# Mutating an antibody Fv against a hyacinth Bowman-Birk inhibitor

The site on Bowman-Birk type proteinase inhibitor A4, from Hyacinthus orientalis, posed a mixed chemical problem. Its loops set charged arginines and exposed backbone beside methionine, tryptophan, proline and phenylalanine, so a binder had to satisfy polar groups while covering their greasy neighbours.

Target sequence: WPPVEGRPSCKRCGACTRMWPPEANRCVCDDIVPQCHEGCSKCEKVDTRSGKPLYQCQSFEYYNCAA

Starting Fv: VH: EVQLVESGGGLVQPGGSLRLSCAASGFTFSYYAMNWVRQAPGKGLEWVGEIYAEPDDYTTHYAESVKGRFTISRDDSKNSLYLQMNSLKTEDTAVYYCARLDFLIGRRSRDRDSSDPWGQGTTVTVSS VL: DIVMTQTPLSLSVTPGQPASISCKSSQSLLYSNGKNVLNWVLQKPGQSPQRLIYEASNRDSGVPDRFSGSGSGTDFTLKISRVEAEDVGVYYCMQLGPLITFGQGTKLEIK

Predicted structure:
């Protein structure tokens, strides 16, 4: 797995894989963002009230998840 | 309204087989590892095994006491978890729970994900 | 396998008095983010288990603030500041490593 330093941040991680050690896990990030991070393999557009395009990364990726 | 509902428990003779089911609702079942936990009469909780989600290739792990006799499977299209129990022994007599035992690194739930969901359990009795 | 050892295995408490349950793990449960993968579970009589505390010290929604979890690494404690009749049941610590394991349970009774 990639180093913990330099991983994208996620404010609200959803489900995570069940690997040991904990740093080996990928998670779904529930954050809705103006642009998915470069490592996101499944970036989907999300409908919002703003009318601006917003996105959610719907793939399991290596994040630094907020507490 | 996250729910887990077990079924398929019953009375079976030693050496017999039984298949348990667990129906899940109220969450994205396919994202989560799922677990079976059992409790023999008058005893504590004993983990039986876990099946991982698709990103972990549905990998399974089992307690040593059931390895080779029990098989965990899932059908994500039906939101269902299964436990196939073969070569049953009297010491397998227990209430069997399905549970989503969240691995909390990277998780912060608000309302619906604030507790690990457990089913109500289904009773398996292995007796002559 | 990580062994979880609870003490005591049984408690009889006068209502309104405090209770304390110890849980020790054979290996550290501490993550790199400073969180411990240790939960406390209560099974009330005739009910399914329910989580009370996650990550050693966080109360689940709806859990009264008289419950508190503390500790880190290998030594953990669940405290009830003032035991009430509804608190009866069996308390388990559990760890969520690759092979999940439970403590033996601590039965809490009202005296």
């Amino acid at each position: 797995w990639p180093p913990v330093e330099g991983r994208p941040s996620c404010k609200r991680c959803g489900a995570c894989t069940r690997m040991w050690p904990p740093e080996a896990n990928r998670c779904v990030c529930d954050d809705i963002v103006p642009q998915c991070h470069e490592g996101c393999s499944k970036c989907e557009k999300v409908d919002t009230r703003s009318g601006k395009p917003l996105y959610q990364c719907q793939s399991f990726e290596y994040y630094n998840c907020a507490a | 309204e996250v729910q887990l509902v077990e079924s398929g428990g019953g009375l079976v003779q030693p050496g017999g087989s039984l298949r348990l089911s667990c129906a899940a609702s109220g969450f994205t079942f396919s994202y989560y590892a799922m677990n079976w936990v059992r409790q023999a009469p008058g005893k504590g909780l004993e983990w039986v095994g876990e099946i991982y989600a698709e990103p972990d290739d549905y990998t399974t792990h089992y307690a040593e006491s059931v390895k080779g006799r029990f098989t965990i499977s899932r059908d994500d299209s039906k939101n269902s978890l299964y436990l196939q129990m073969n070569s049953l022994k009297t010491e397998d007599t227990a209430v069997y729970y399905c549970a989503r035992l969240d691995f909390l690194i990277g998780r912060r739930s608000r309302d619906r994900d604030s507790s690990d969901p457990w089913g109500q359990g289904t009773t398996v009795t292995v007796s002559s | 396998d990580i062994v979880m050892t609870q003490t005591p295995l049984s408690l009889s408490v006068t209502p309104g008095q405090p209770a304390s349950i110890s849980c020790k793990s054979s290996q550290s449960l501490l993550y790199s983010n400073g969180k411990n993968v240790l939960n406390w579970v209560l099974q009330k009589p005739g009910q399914s288990p329910q989580r009370l505390i996650y990550e050693a010290s966080n109360r689940d929604s709806g859990v009264p603030d008289r419950f508190s979890g503390s500790g880190s690494g290998t030594d953990f404690t669940l405290k009830i500041s003032r035991v009430e009749a509804e608190d009866v049941g069996v308390y388990y610590c559990m760890q969520l490593g690759p092979l999940i394991t439970f403590g033996q349970g601590t039965k809490l009774e009202i005296k």

All structures and outcomes here came from computation, not experiment. Numbering is sequential along each chain, and binder residues are marked heavy or light.

In the starting model, target Arg18 formed a salt bridge with heavy Glu50 and hydrogen bonds with the backbone of light Leu96 and Gly97. Heavy Tyr31 covered target Ala15, Val28 and Phe60, while light Tyr31 lay against target Trp20 and Pro22. Each mutant was built on the current lead and compared with it, and mutations were carried forward only where stated.

## Isoleucine in place of heavy Ala53, tyrosine in place of heavy Asp113

This mutant was predicted to bind far worse than the starting design. Neither original residue, in CDR-H2 and CDR-H3 respectively, had touched the target consistently. The mutant could not be placed reliably, so contacts offered no explanation.

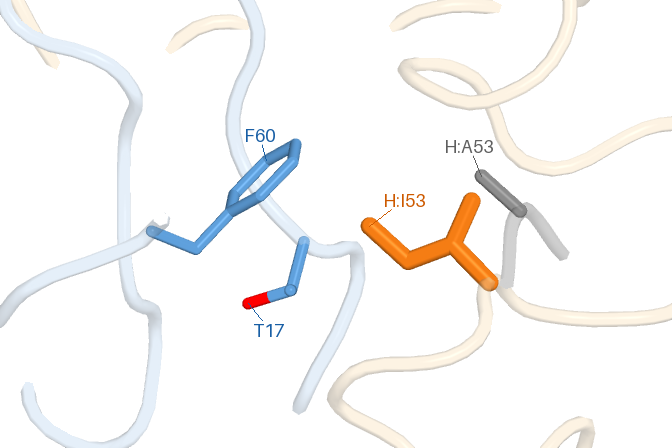
Isoleucine (orange) in place of heavy Ala53 (gray), with target Thr17 and Phe60 (blue). Here and below, any dashes link polar atoms that lie close in one sampled model; some don't hold up in repeat predictions, and the text doesn't count them.

## Serine in place of heavy Tyr52, leucine in place of light Tyr31

The pair was computed to be probably affinity-reducing. Light Leu31 still covered target Trp20 and Pro22. Heavy Ser52, presumably too short, lost the tyrosine's packing against target Arg18 and its hydrogen bond to that residue's backbone. Heavy Asp56 also let go of that backbone.

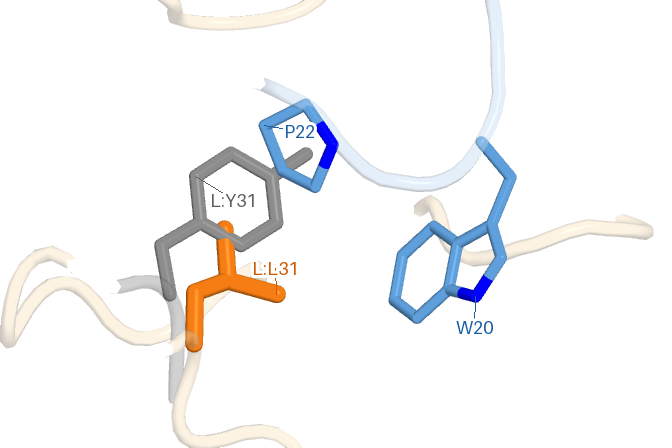
Leucine in place of light Tyr31 beside target Trp20 and Pro22, with the old binder overlaid on the new pose.

## Lysine in place of heavy Tyr52, tyrosine in place of heavy Asp113

Predicted binding improved, and this mutant became the current lead. Heavy Lys52 kept the packing and backbone hydrogen bond at target Arg18, despite their like charges, and also reached target Met19. Heavy position 113 had no lasting contact before or after. The long, flexible lysine seemed the likelier contributor, though neither mutation was tested alone.

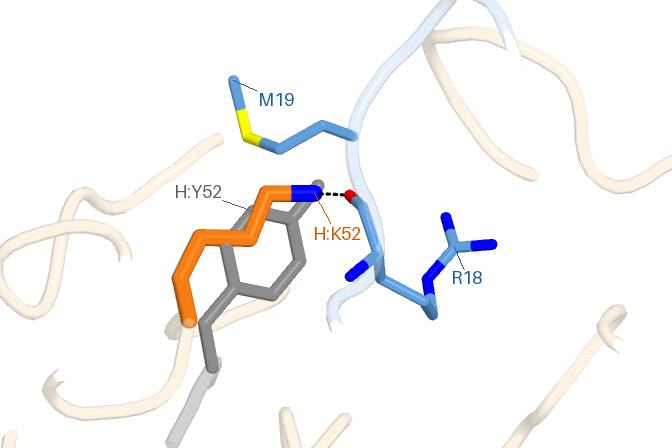
Lysine in place of heavy Tyr52, with target Arg18 and Met19.

## Aspartate in place of heavy Tyr31, tyrosine in place of light Pro98

The model indicated a greatly weakened interface, with no dependable pose. Heavy Tyr31 had covered the nonpolar patch around target Phe60, and light Pro98 in CDR-L3 had rested on target Trp20. A carboxylate may have suited that patch poorly, or the new ring may have crowded the tryptophan.

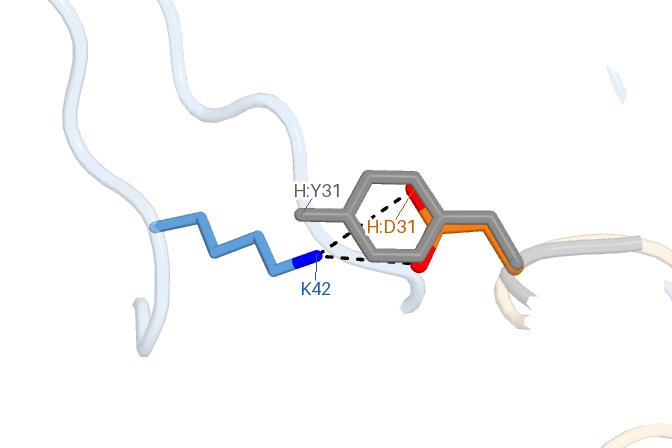
Aspartate in place of heavy Tyr31, with target Lys42 and the old binder overlaid on the new pose.

## Threonine in place of heavy Phe103, tyrosine in place of heavy Asp111

This CDR-H3 mutant was predicted to bind better, and both mutations were kept. Heavy Phe103 had leaned on target Arg18 and Pro22, whereas threonine hydrogen-bonded to the arginine, plausibly a better match for so polar a partner. Heavy position 111 went from grazing target Arg12 and Cys13 to grazing target Asp30. The two contributions could not be separated.

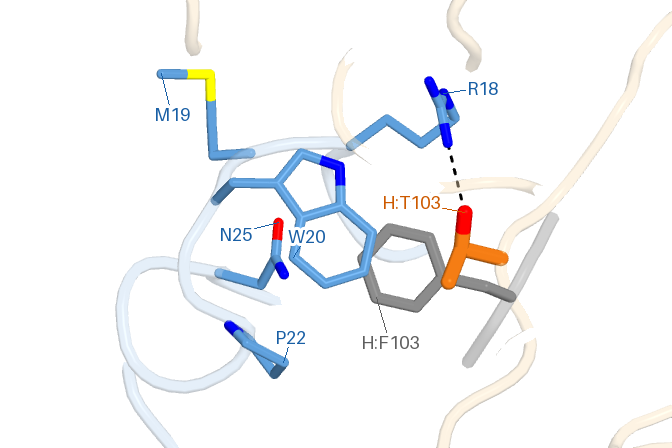
Threonine in place of heavy Phe103, with target Arg18, Met19, Trp20 and Pro22.

## Arginine in place of heavy Tyr31, asparagine in place of heavy Asp56, glycine in place of light Leu96

Computation marked the combination as affinity-reducing. Heavy Arg31 kept the tyrosine's packing and added a hydrogen bond to target Gln58, while heavy Asn56 gave up a salt bridge to target Arg26. Light Gly96 retained its backbone bond to target Arg18, but the pose shifted, and contacts with target Trp20 and Pro22 were lost elsewhere.

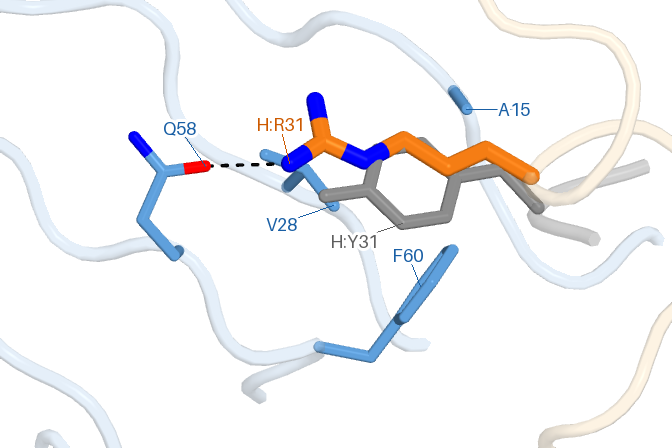
Arginine in place of heavy Tyr31, with target Ala15, Val28, Gln58 and Phe60.

## Arginine in place of heavy Tyr31, glycine in place of light Leu96

Modelled binding was again impaired, so the setback did not require heavy Asn56. The bond to target Gln58 reappeared, the pose again moved, and heavy Asp56 lost its salt bridge even though unchanged. Glycine may have loosened the CDR-L3 backbone that held target Arg18.

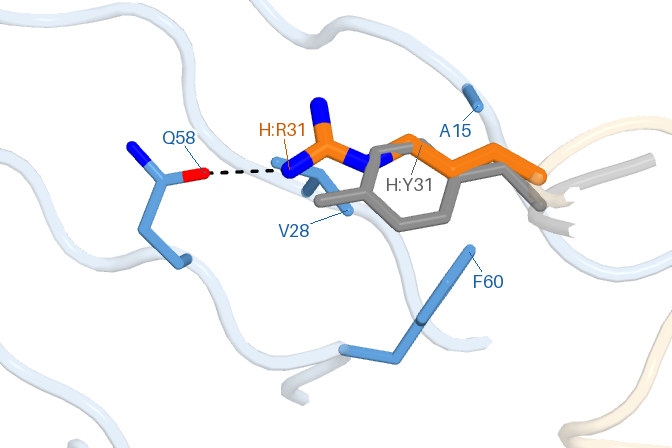
Target Ala15, Val28, Gln58 and Phe60 around arginine in place of heavy Tyr31.

## Arginine in place of heavy Tyr31, valine in place of heavy Pro55

The model rated the interface about as strong as before, and the current lead stayed. Heavy Arg31 again reached target Gln58. Heavy Val55 kept the proline's backbone bond to target Arg26 and contact with target Phe60, but left target Thr17. This cast suspicion on light Gly96 in the preceding mutants, although valine could have offset a cost of arginine.

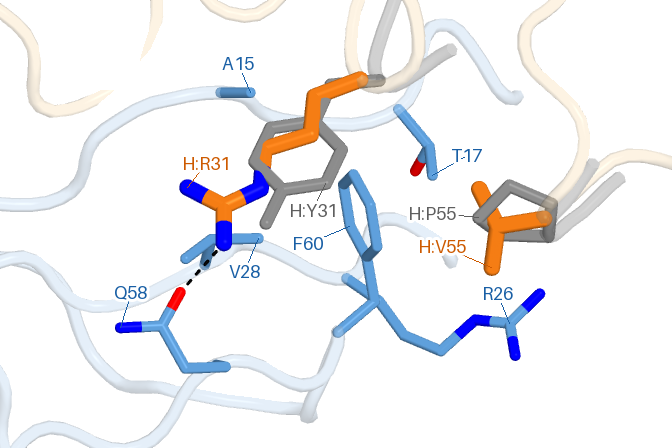
Arginine in place of heavy Tyr31 and valine in place of heavy Pro55, with target Arg26, Gln58 and Phe60.

## Valine in place of heavy Pro55, asparagine in place of heavy Asp56, isoleucine in place of heavy Leu101

This mutant was predicted to bind better and became the current lead. Heavy Val55 still engaged target Arg26 and Phe60. Heavy Asn56 stayed against target Thr17 and Met19 without the salt bridge, and heavy Ile101, like leucine, only brushed target Arg18. The contacts did not explain the gain, though removing proline may have relaxed CDR-H2.

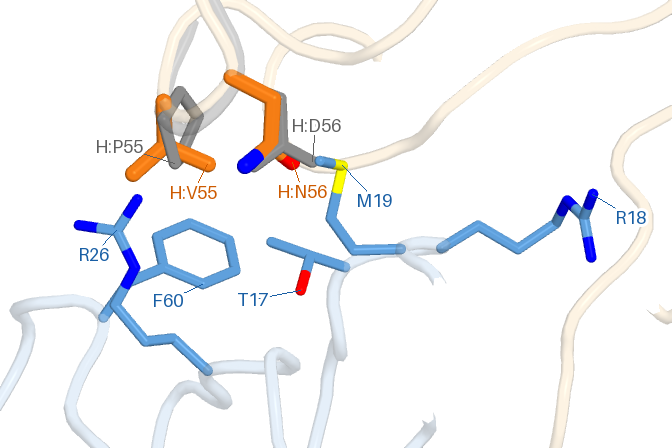
Asparagine in place of heavy Asp56 and valine in place of heavy Pro55, with target Thr17, Met19, Arg26 and Phe60.

## Phenylalanine in place of heavy Tyr31, methionine in place of light Tyr31

These mutations were computed to reduce affinity. Both new side chains kept their predecessors' nonpolar partners, but heavy Glu50 and Lys52 no longer packed against target Arg18. The tyrosines may have helped position the surrounding loops.

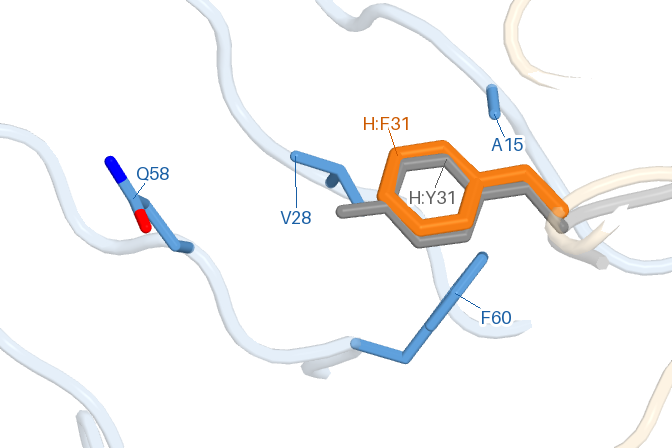
Phenylalanine in place of heavy Tyr31, with target Ala15, Val28, Gln58 and Phe60.

## Glutamine in place of heavy Glu50 and of heavy Tyr111, lysine in place of light Tyr31

Predicted binding was severely impaired, and no trustworthy pose emerged. The mutant removed the countercharge for target Arg18 and a ring that by then rested on target Arg12. It also put a charge where light Tyr31 had covered target Trp20 and Pro22. Any of these could have contributed.

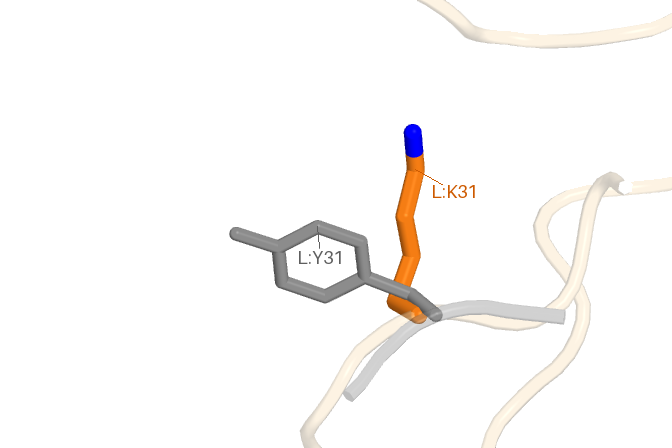
Lysine in place of light Tyr31, with the old binder overlaid on the new pose and no target residue near enough to draw.

## Phenylalanine in place of heavy Lys52 and of heavy Gly106

According to the model, the interface weakened sharply, leaving the pose uncertain. Phenylalanine could not supply the lysine's hydrogen bond to the backbone of target Arg18. Heavy Gly106 had only skimmed target Cys65 and Ala66, but a ring there may have distorted CDR-H3.

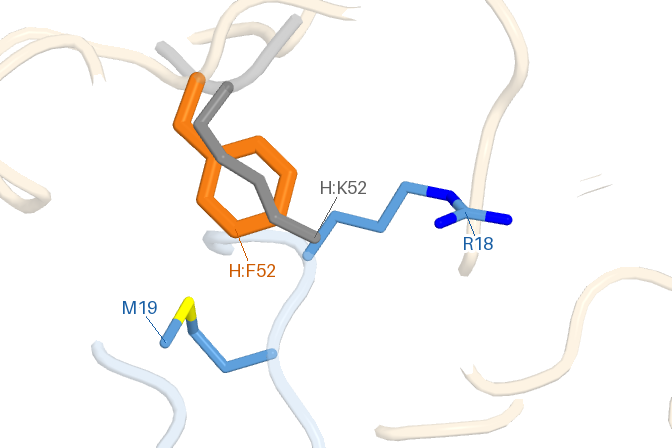
Phenylalanine in place of heavy Lys52, with target Arg18 and Met19.

## Histidine in place of heavy Tyr31, arginine in place of heavy Lys52

This mutant was predicted to bind far worse. Heavy His31 no longer reached target Val28. Heavy Arg52 kept the bond to the backbone of target Arg18 but lost target Met19, and light Tyr31 slipped off target Pro22. Conserving a ring and a positive charge was apparently not enough when the shapes changed.

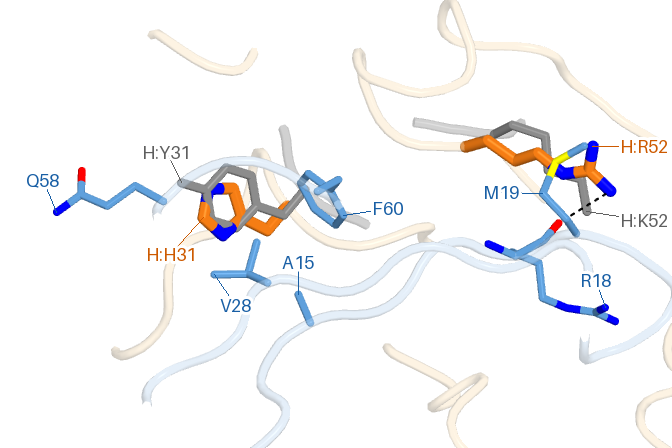
Histidine in place of heavy Tyr31 and arginine in place of heavy Lys52, with target Arg18, Met19, Val28 and Phe60.

## Proline in place of heavy Val55, leucine in place of heavy Ile101, tyrosine in place of light Pro98

The set was computed to be strongly affinity-reducing and gave no reliable pose. The heavy mutations restored residues that earlier leads had accommodated near target Phe60 and Arg18. Light Tyr98, replacing the proline against target Trp20, was thus the main suspect, especially as it had accompanied an earlier loss of pose.

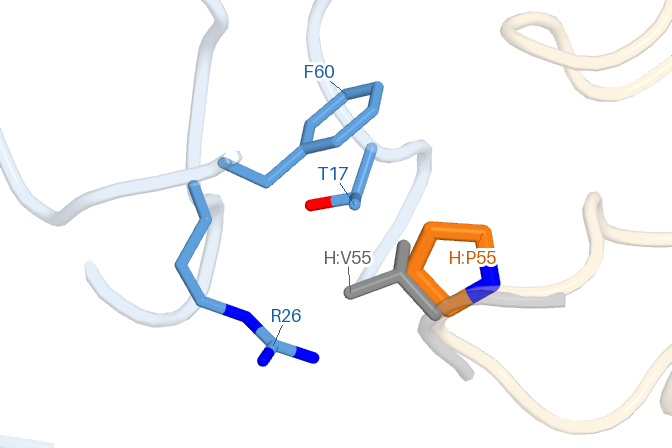
Proline in place of heavy Val55, with target Thr17, Arg26 and Phe60.

## Leucine in place of heavy Ile101, glutamate in place of light Pro98

Modelled binding was roughly preserved, and the current lead stayed. Light Glu98 still lay against target Trp20 and added a hydrogen bond from its own backbone to target Arg18, which heavy Leu101 scarcely reached. Heavy Tyr31 lost target Val28. Proline therefore seemed dispensable at light position 98, where a bulky ring was the likelier problem.

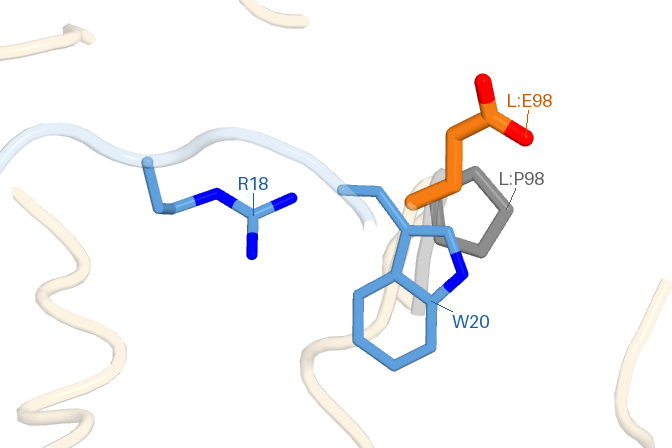
Glutamate in place of light Pro98, with target Arg18 and Trp20.

## Isoleucine in place of light Tyr31, leucine in place of light Asn33

The model left interface strength about unchanged, and neither CDR-L1 mutation was kept. Light Ile31 covered target Trp20 and Pro22, and light Leu33 met target Glu23, where asparagine had made no stable contact. An aromatic ring appeared unnecessary here, at least alongside the added leucine.

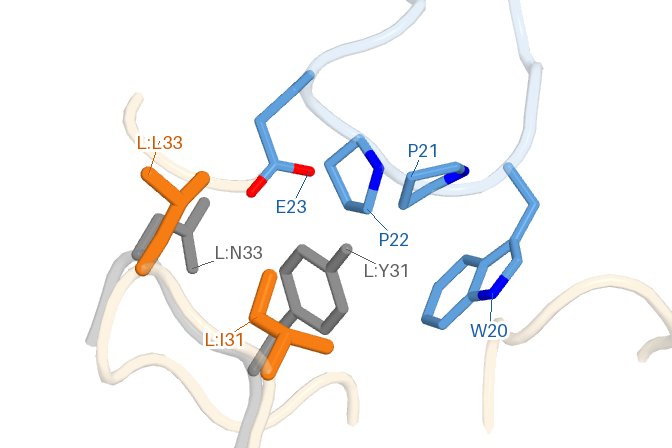
Isoleucine in place of light Tyr31 and leucine in place of light Asn33, with target Trp20, Pro21, Pro22 and Glu23.

## Phenylalanine in place of heavy Lys52, proline in place of heavy Val55, leucine in place of heavy Ile101

This mutant was predicted to bind far worse and could not be positioned with confidence. Since the proline and leucine had been tolerated earlier, suspicion again fell on heavy Phe52, whose side chain offered nothing polar to the backbone of target Arg18.

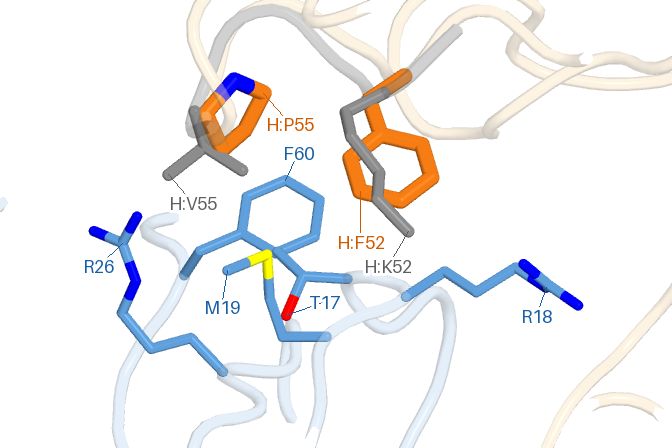
Phenylalanine in place of heavy Lys52 and proline in place of heavy Val55, with target Arg18, Met19, Arg26 and Phe60.

## Tyrosine in place of heavy Ile101, lysine in place of light Tyr31

Computed affinity fell steeply. Heavy Tyr101 lost the isoleucine's marginal contact with target Arg18, and heavy Glu50 stopped packing against that arginine. Light Lys31 still touched target Trp20 and Pro22, but its charge may have been costly on that nonpolar surface. The added bulk in CDR-H3 could equally have been responsible.

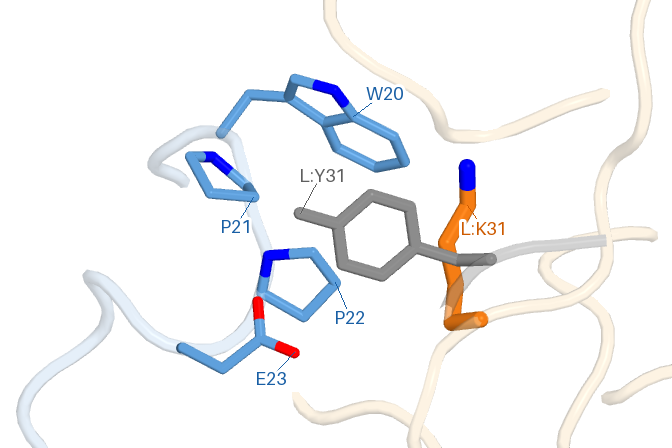
Lysine in place of light Tyr31, with target Trp20, Pro21, Pro22 and Glu23.

## The resulting design and what the target wanted

The best design carried six heavy-chain mutations: lysine in place of Tyr52, valine in place of Pro55, asparagine in place of Asp56, isoleucine in place of Leu101, threonine in place of Phe103 and tyrosine in place of Asp111, all at or near the interface, plus a seventh without stable target contact, tyrosine in place of Asp113. It was predicted to bind far better than the start, with a confidently modelled interface.

Final Fv: VH: EVQLVESGGGLVQPGGSLRLSCAASGFTFSYYAMNWVRQAPGKGLEWVGEIKAEVNDYTTHYAESVKGRFTISRDDSKNSLYLQMNSLKTEDTAVYYCARIDTLIGRRSRYRYSSDPWGQGTTVTVSS VL: DIVMTQTPLSLSVTPGQPASISCKSSQSLLYSNGKNVLNWVLQKPGQSPQRLIYEASNRDSGVPDRFSGSGSGTDFTLKISRVEAEDVGVYYCMQLGPLITFGQGTKLEIK

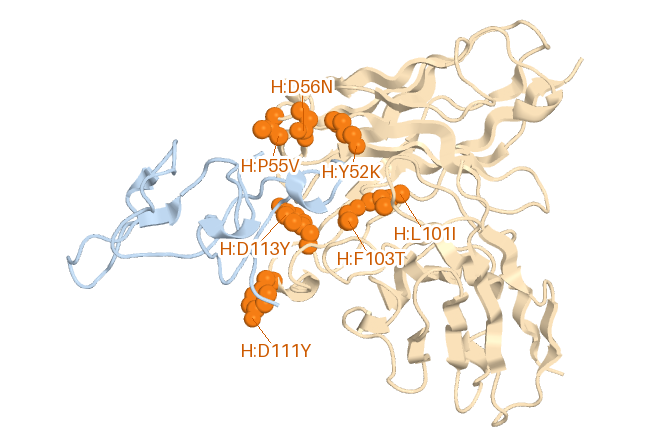
The whole final complex, with the target pale blue, the binder pale orange and the mutated side chains as orange spheres.

Above all, the predictions favored a polar enclosure for target Arg18: a carboxylate at heavy 50, a small hydroxyl side chain at heavy 103, and backbone hydrogen bonds from light 96 and 97. At heavy 52 they favored lysine, which reached both the arginine's backbone and target Met19.

Around that centre they favored nonpolar cover, with tyrosine at heavy 31 over target Ala15, Val28 and Phe60, and tyrosine at light 31 (or isoleucine alongside light Leu33) over target Trp20 and Pro22. Valine and asparagine served at heavy 55 and 56, with no need for a salt bridge to target Arg26.

The predictions disfavored mutants with serine, phenylalanine or arginine at heavy 52, lysine at light 31, glycine at light 96 or tyrosine at light 98, and those that neutralized heavy Glu50 or loosened its packing against target Arg18. Because every mutant combined mutations, these preferences for individual positions remained inferences.